Q: What surface does this nanobody cover on its target, a DUF7226 domain-containing protein from Pasteurellaceae?

Target: MIINFNDFNELDSTDAPQADDLHKVYTVTSLIGEEPTLSHDDQLLASKMGIVDRQVRYYKAAARILGFLDSKDCLTRAGRDLLSSQGDFMDTIVTAFQYSNIGVCWCTYYQVSSVLDVPLEITEVIKFLNYAFGANLSDSTKKRRAKTLIKWVNEYSQHIRTR

Starting nanobody: EVQLVESGGGQVETGGSLRLSCQASGSLDSLALLAWFRQRPGKEREFVATIFVFDDKTTYGSSVKGRFTISRDNAKSTVYLQMNSLKPEDTAVYYCYAVKPGGESWGQGTQVTVSS

Structure prediction before any mutation:
């Protein structure tokens, strides 16, 4: 049976991550978990993370996309589970990614069980973003978001090769 | 593998309403995406509605938007399709669909017939 999601294209900009570094997604989640008032102080978070204020907002948004922060930037149960993990937190992040709106759509589009198995050529990732977002993202934004997604998969791939 | 069983299909007049149910064999929270598809006579199976487990975001095919509503009840492990303002072109077999990392599952389908 052939599945066609072409009428689908209902994801929006809040589903697409802008933050490139998964370790920093862990870091922002951990900092907010330790001191919840930091979620509202981008300057102090930026200082503690060694990044600029605008990038802090990208990392908080990525943590929301992955379900580690809620809409008020408070730590969720998934965020607490990430921080108390006895195992590899990168595995936990990638699992959360695969359950996220964009991750499930990406795997479903290519009919694979893991983001490790999707094609990473930029043209293929942009093709997926055209399918999933339609006009909800501009073409230039799709190109930038494709690069972020490729970096996430590459970061995890590098992690599992060196462990 | 999650098992999905649809119910609630039947015959209804144009303008009428039906609610389809889909019972899953396990917790809906173990899934990433739930959806309804339909296959109209002589046509390929087509997308009807999706609900993302992550945040309950819903999406709809253009032909049903505004008339159909997807929802779920975690306590009953059930996903619903409320179909209002039914038209003869809504006549189809309706399939429940679920996805998680590692695989997808389909229901057996339930027939909906909308008479003029």
């Amino acid at each position: 049976m052939i599945i066609n999601f072409n009428d689908f294209n209902e994801l929006d900009s809040t589903d697409a991550p802008q933050a490139d570094d998964l370790h920093k997604v862990y870091t922002v989640t951990s900092l907010i978990g330790e001191e919840p008032t930091l979620s509202h102080d981008d300057q102090l978070l930026a200082s503690k993370m060694g990044i600029v204020d605008r990038q802090v907002r990208y990392y908080k948004a990525a943590a929301r996309i992955l379900g580690f922060l809620d809409s008020k930037d408070c730590l969720t149960r998934a965020g607490r589970d990430l921080l108390s993990s006895q195992g590899d937190f990168m595995d936990t992040i990638v699992t959360a990614f695969q359950y996220s709106n964009i991750g499930v759509c990406w795997c479903t589009y290519y009919q694979v069980s893991s983001v490790l198995d999707v094609p990473l050529e930029i043209t293929e990732v942009i093709k997926f973003l055209n399918y999933a977002f339609g006009a909800n993202l501009s073409d230039s934004t799709k190109k930038r978001r494709a690069k972020t997604l490729i970096k996430w998969v590459n970061e995890y791939s590098q992690h599992i090769r060196t462990r | 593998e999650v098992q999905l069983v649809e119910s609630g299909g039947g015959q209804v007049e144009t303008g009428g309403s039906l609610r389809l149910s889909c019972q899953a064999s396990g917790s809906l929270d173990s899934l990433a995406l739930l959806a309804w598809f339909r296959q109209r006579p002589g046509k390929e199976r087509e997308f009807v509605a999706t609900i993302f487990v992550f945040d309950d975001k819903t999406t709809y095919g253009s032909s049903v938007k505004g008339r159909f509503t997807i929802s779920r009840d975690n306590a009953k492990s059930t996903v619903y399709l409320q179909m209002n303002s039914l038209k003869p072109e809504d006549t189809a077999v309706y399939y429940c669909y679920a996805v998680k990392p590692g695989g997808e599952s389909w229901g057996q389908g339930t027939q909906v017939t909308v008479s003029s």

A: It covers the target's N-terminal stretch, including hydrophobic M1, I3, F5 and F8 and acidic E10, D12 and D15, plus a largely helical patch around Y99 and V104. Numbering is sequential along each chain, with no antibody scheme. All structures and binding outcomes here are computed, not measured. Each variant edits the parent, meaning the best nanobody so far.

Q: What comes of L to G at position 31 in CDR1, with T to I at position 50 in CDR2?

A: Predicted binding is weaker. I50 packs against target F5 and F8, where threonine only grazed F5. However, G31 gives up a light touch on target Y99, and binder S30 loses its backbone hydrogen bond to that residue.

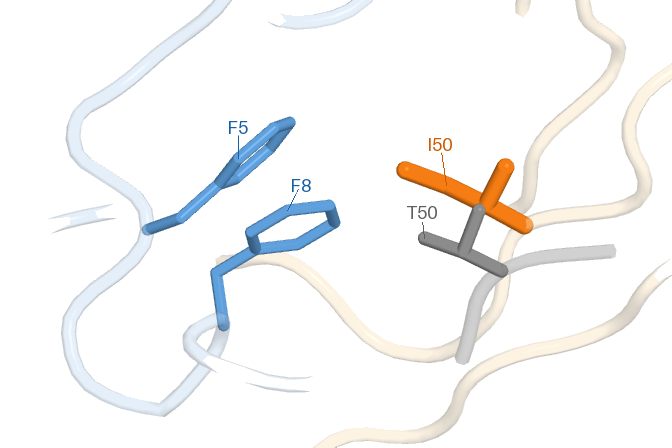
T to I at position 50 beside target F5 and F8, with the old side chain gray, the new one orange and target residues blue. Here and below, any dashes link polar atoms that lie close in one sampled model; the text goes by what most predictions agree on, which may be fewer bonds.

Q: And T to K at position 59 in CDR2, with G to Y at position 102 in CDR3?

A: The prediction is much weaker binding. K59 hydrogen-bonds to the target's E10 backbone but drops threonine's packing on F8. Y102 gains a hydrogen bond to target Q98, while binder F52 loses target V104. The new bonds may not repay the lost hydrophobic contacts.

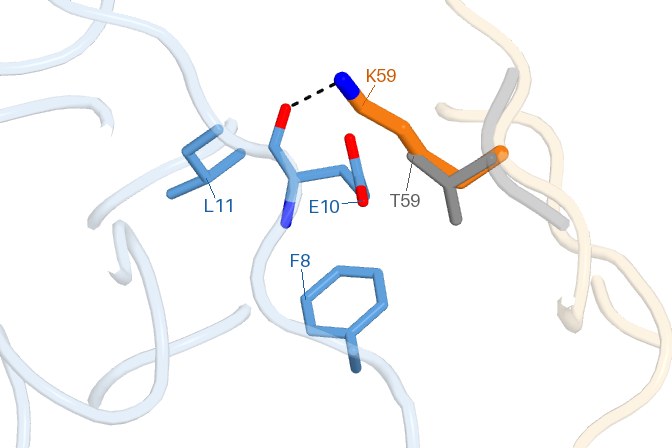
T to K at position 59, with target F8, E10 and L11.

Q: How about L to G at position 33 in CDR1, with T to D at position 50?

A: Predicted binding is far weaker, with no reliable placement of the nanobody. Glycine removes the side chain that rested on target V104, and aspartate puts a charge near the target's phenylalanines. Either could be responsible.

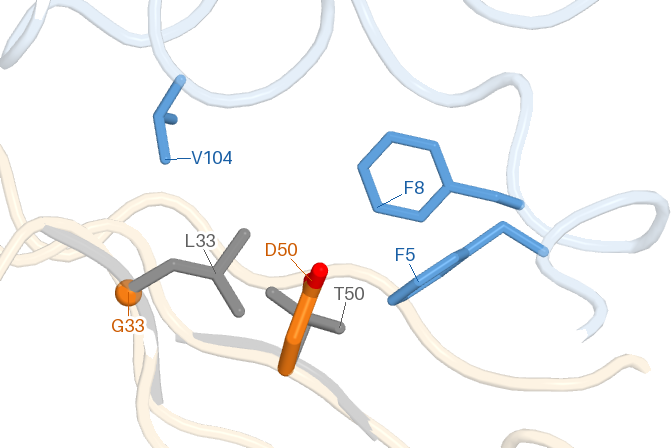
T to D at position 50 and L to G at position 33, laid onto the parent's pose, with target F5, F8 and V104.

Q: What about P to F at position 101 in CDR3?

A: Binding comes out much weaker in the prediction, and the pose is uncertain. Proline sits against target Q98 and Y99 and restricts the loop's backbone. Phenylalanine may be too bulky, or may let the loop change shape.

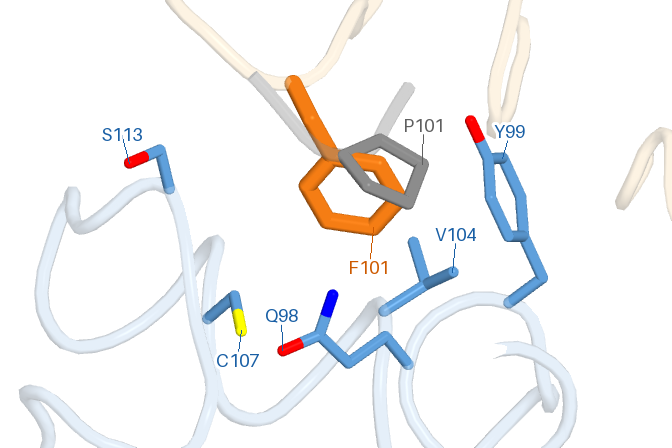
P to F at position 101, with target Q98, Y99, V104, C107 and S113.

Q: Within CDR2, what follows F to Y at position 52 with D to S at position 55?

A: Far weaker predicted binding, without a dependable pose. F52 nestles among target F8, L11, N101, V104 and C105, where an added hydroxyl may fit poorly. Serine removes a like charge near target D15, but also replaces the aspartate that hydrogen-bonds to N101.

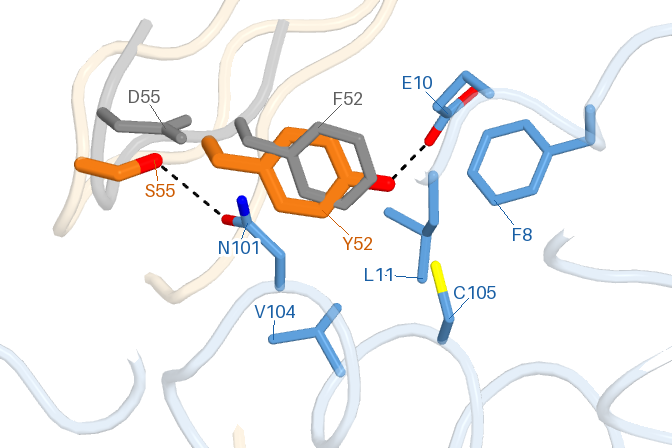
F to Y at position 52 and D to S at position 55, with target F8, L11, N101, V104 and C105.

Q: And L to T at position 31, with T to I at position 50?

A: This variant is predicted to bind more weakly. T31 makes no lasting contact. I50 reaches target F8, but binder F47 loses target F5 and binder Y97 loses target I3. Both variants with I50 also shrink residue 31, so the cause stays open.

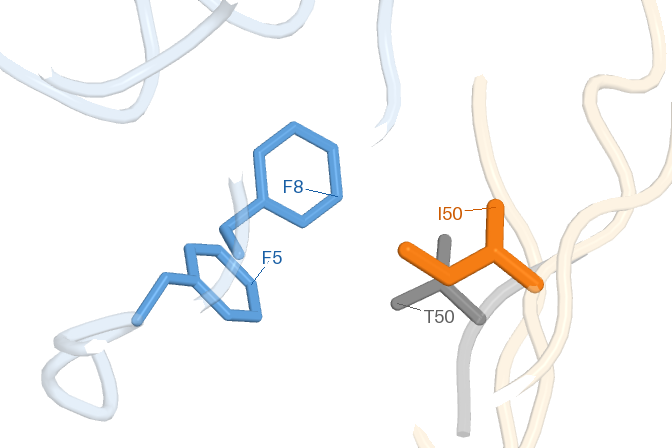
T to I at position 50, with target F5 and F8.

Q: What does L to E at position 33 do alone?

A: It makes predicted binding much weaker, leaving no trustworthy pose. A carboxylate replaces the leucine against target V104. Together with the glycine variant, this suggests the position needs a hydrophobic side chain.

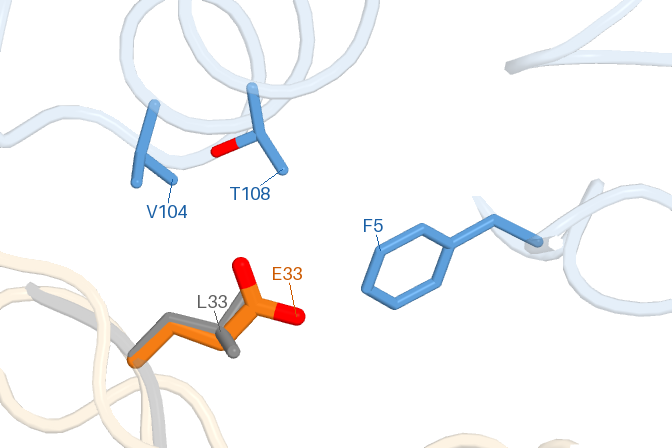
L to E at position 33, laid onto the parent's pose, with target F5, V104 and T108.

Q: How does T to R at position 59 fare with G to T at position 102?

A: Predicted binding is far weaker. R59 forms a salt bridge with target D15 and a hydrogen bond to the E10 backbone, while T102, like glycine, only brushes target S113. Binder F52 loses target F8. As with lysine, new polar contacts accompany poorer packing by F52, though either edit could cause that.

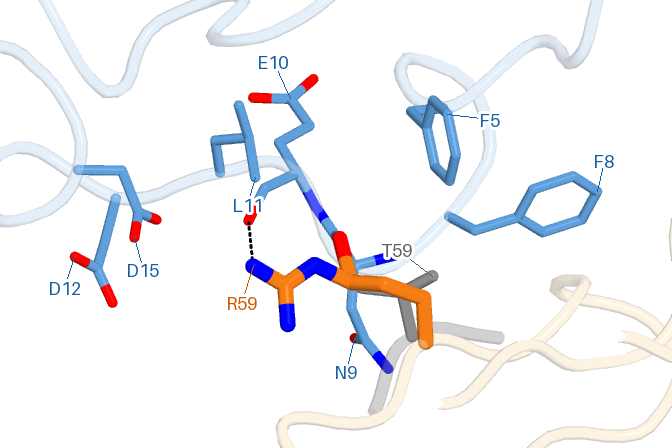
T to R at position 59, with target F8, E10, D12 and D15.

Q: In CDR3, what about Y to V at position 97 with E to Q at position 104?

A: Predicted binding is stronger, and this becomes the parent. The smaller V97 still meets target I3. Q104 packs on I3, which glutamate hardly reached, and hydrogen-bonds to the target's M1 backbone. Binder L33 also gains target F5, and binder K100 gains target Y99. Less bulk and charge may let the hydrophobic N-terminus settle closer, but neither edit is tested alone.

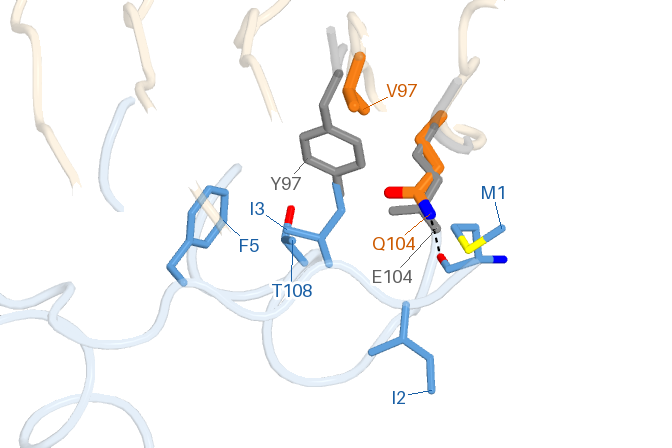
Y to V at position 97 and E to Q at position 104, with target M1, I2, I3 and F5.

Q: And L to F at position 31?

A: Predicted binding is about the same, so the parent keeps leucine. Both side chains only skim target Y99, so the ring seems to add little.

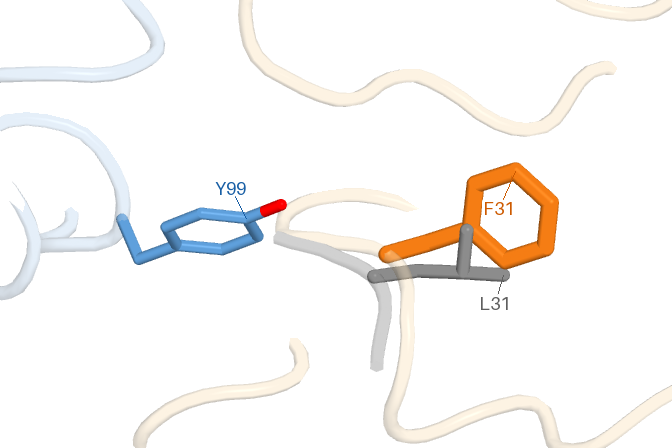
L to F at position 31, with target Y99.

Q: What happens with F to L at position 54 in CDR2?

A: The edit gives stronger predicted binding and is carried forward. Phenylalanine lay against target L66, G67 and N101, whereas leucine meets G67 and S100, and binder K57 gains packing on target D15. A smaller hydrophobic residue may seat the loop better.

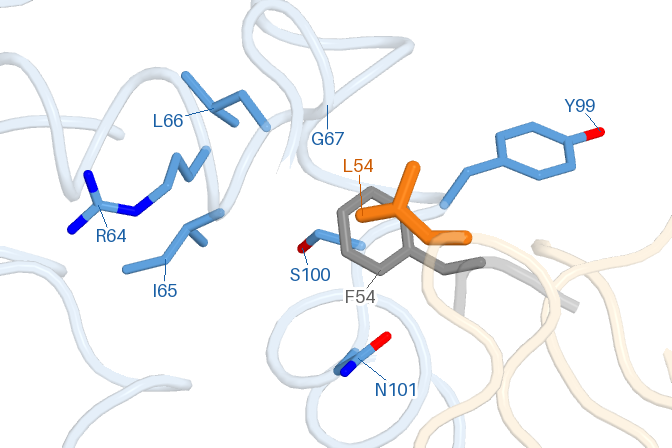
F to L at position 54, with target L66, G67, S100 and N101.

Q: What about K to T at position 57 in CDR2?

A: Much weaker binding is predicted, and the nanobody has no clear placement. Lysine forms salt bridges with target D12 and D15. Short, neutral threonine cannot, and it probably leaves the repulsion between binder D55 and target D15 unbalanced.

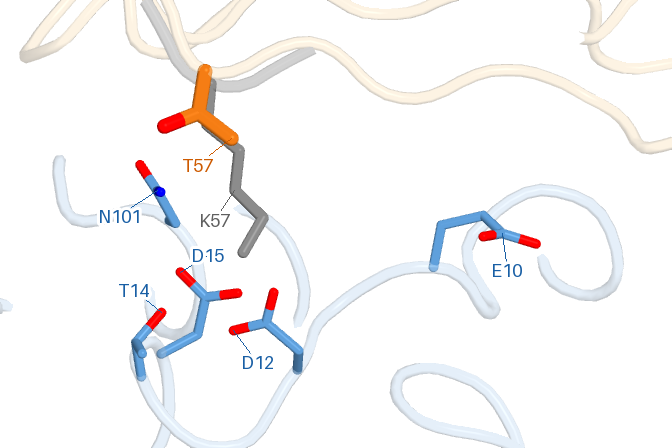
K to T at position 57, laid onto the parent's pose, with target D12 and D15.

Q: And S to H at position 30 in CDR1, with G to E at position 103 in CDR3?

A: Predicted binding is stronger, and both edits join the parent. Their own contacts don't explain it: residue 30 scarcely touches target Y99 either way, and residue 103 has no stable partner. Binder P101 gains target C107 and S113, and binder V97 gains packing on target I3, perhaps through a shift in CDR3.

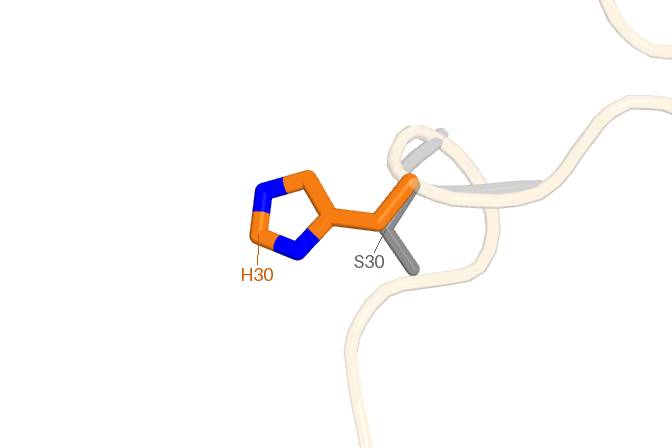
S to H at position 30, with no target residue close enough to be drawn.

Q: What comes of L to Y at position 54 with P to G at position 101?

A: Predicted binding is far weaker, with no convincing pose. Tyrosine restores bulk beside target G67, while glycine removes proline's rigidity and its packing on target Q98, Y99, C107 and S113. The two effects cannot be separated.

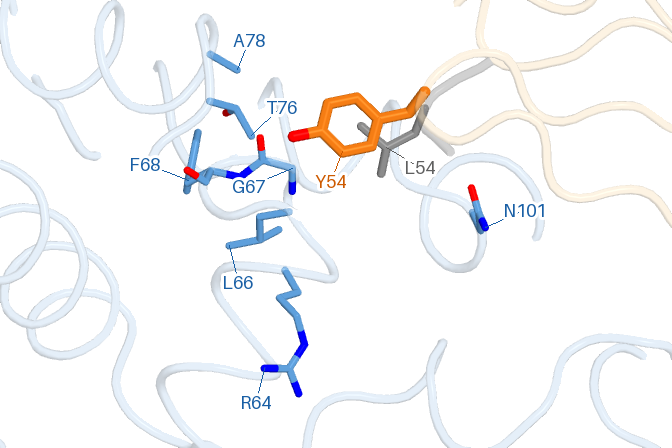
L to Y at position 54, laid onto the parent's pose, with target L66, G67 and N101.

Q: And L to I at position 54, with G to N at position 102?

A: The prediction is weaker binding. I54 keeps target S100 but loses G67. N102 packs on target V112 and S113 in place of glycine's backbone hydrogen bond with V112, and binder Q104 loses its bond to the target's I3 backbone. Glycine may permit a closer backbone approach.

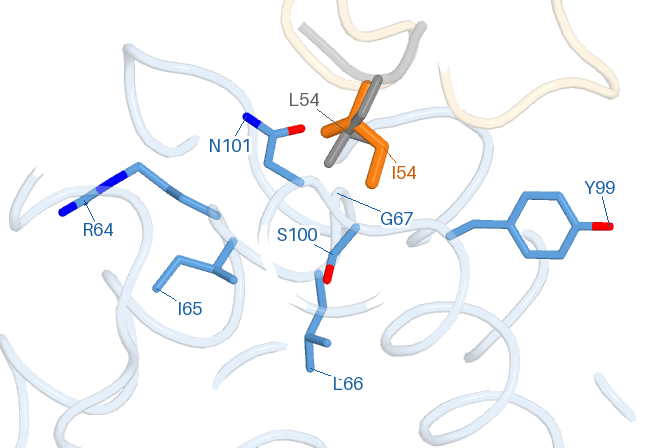
L to I at position 54, with target G67 and S100.

Q: Which design is best overall?

A: The parent carrying H30, L54, V97, E103 and Q104. Its predicted binding is far stronger than the starting nanobody's, and its interface is modelled with confidence.

Final nanobody: EVQLVESGGGQVETGGSLRLSCQASGSLDHLALLAWFRQRPGKEREFVATIFVLDDKTTYGSSVKGRFTISRDNAKSTVYLQMNSLKPEDTAVYYCVAVKPGEQSWGQGTQVTVSS

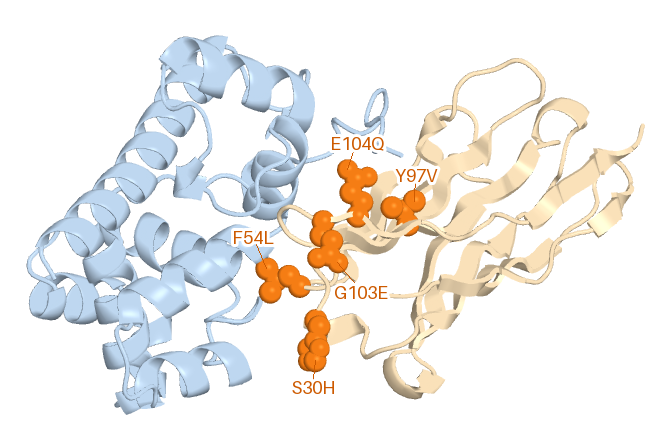
The final complex, with the target pale blue, the binder pale orange and side chains that differ from the start as orange spheres.

Q: What does this target want from a binder?

A: The predictions favor hydrophobic packing with a positive charge at the acidic patch. Binder F52 sits among target F8, L11 and V104, L33 covers V104, and framework F37, F47 and W106 meet the N-terminal stretch. They favor leucine over phenylalanine at 54, lysine at 57 facing target D12 and D15, and compact proline at 101 against target Y99. Valine at 97 and neutral glutamine at 104 do well together beside target I3, as do H30 and E103, for less clear reasons.

They argue against charge at 33, losing the charge at 57, and bulk at 101. On the evidence of paired edits only, they also favor keeping threonine at 50 and 59, aspartate at 55 and glycine at 102, and avoiding new polar contacts that cost the packing around binder F52.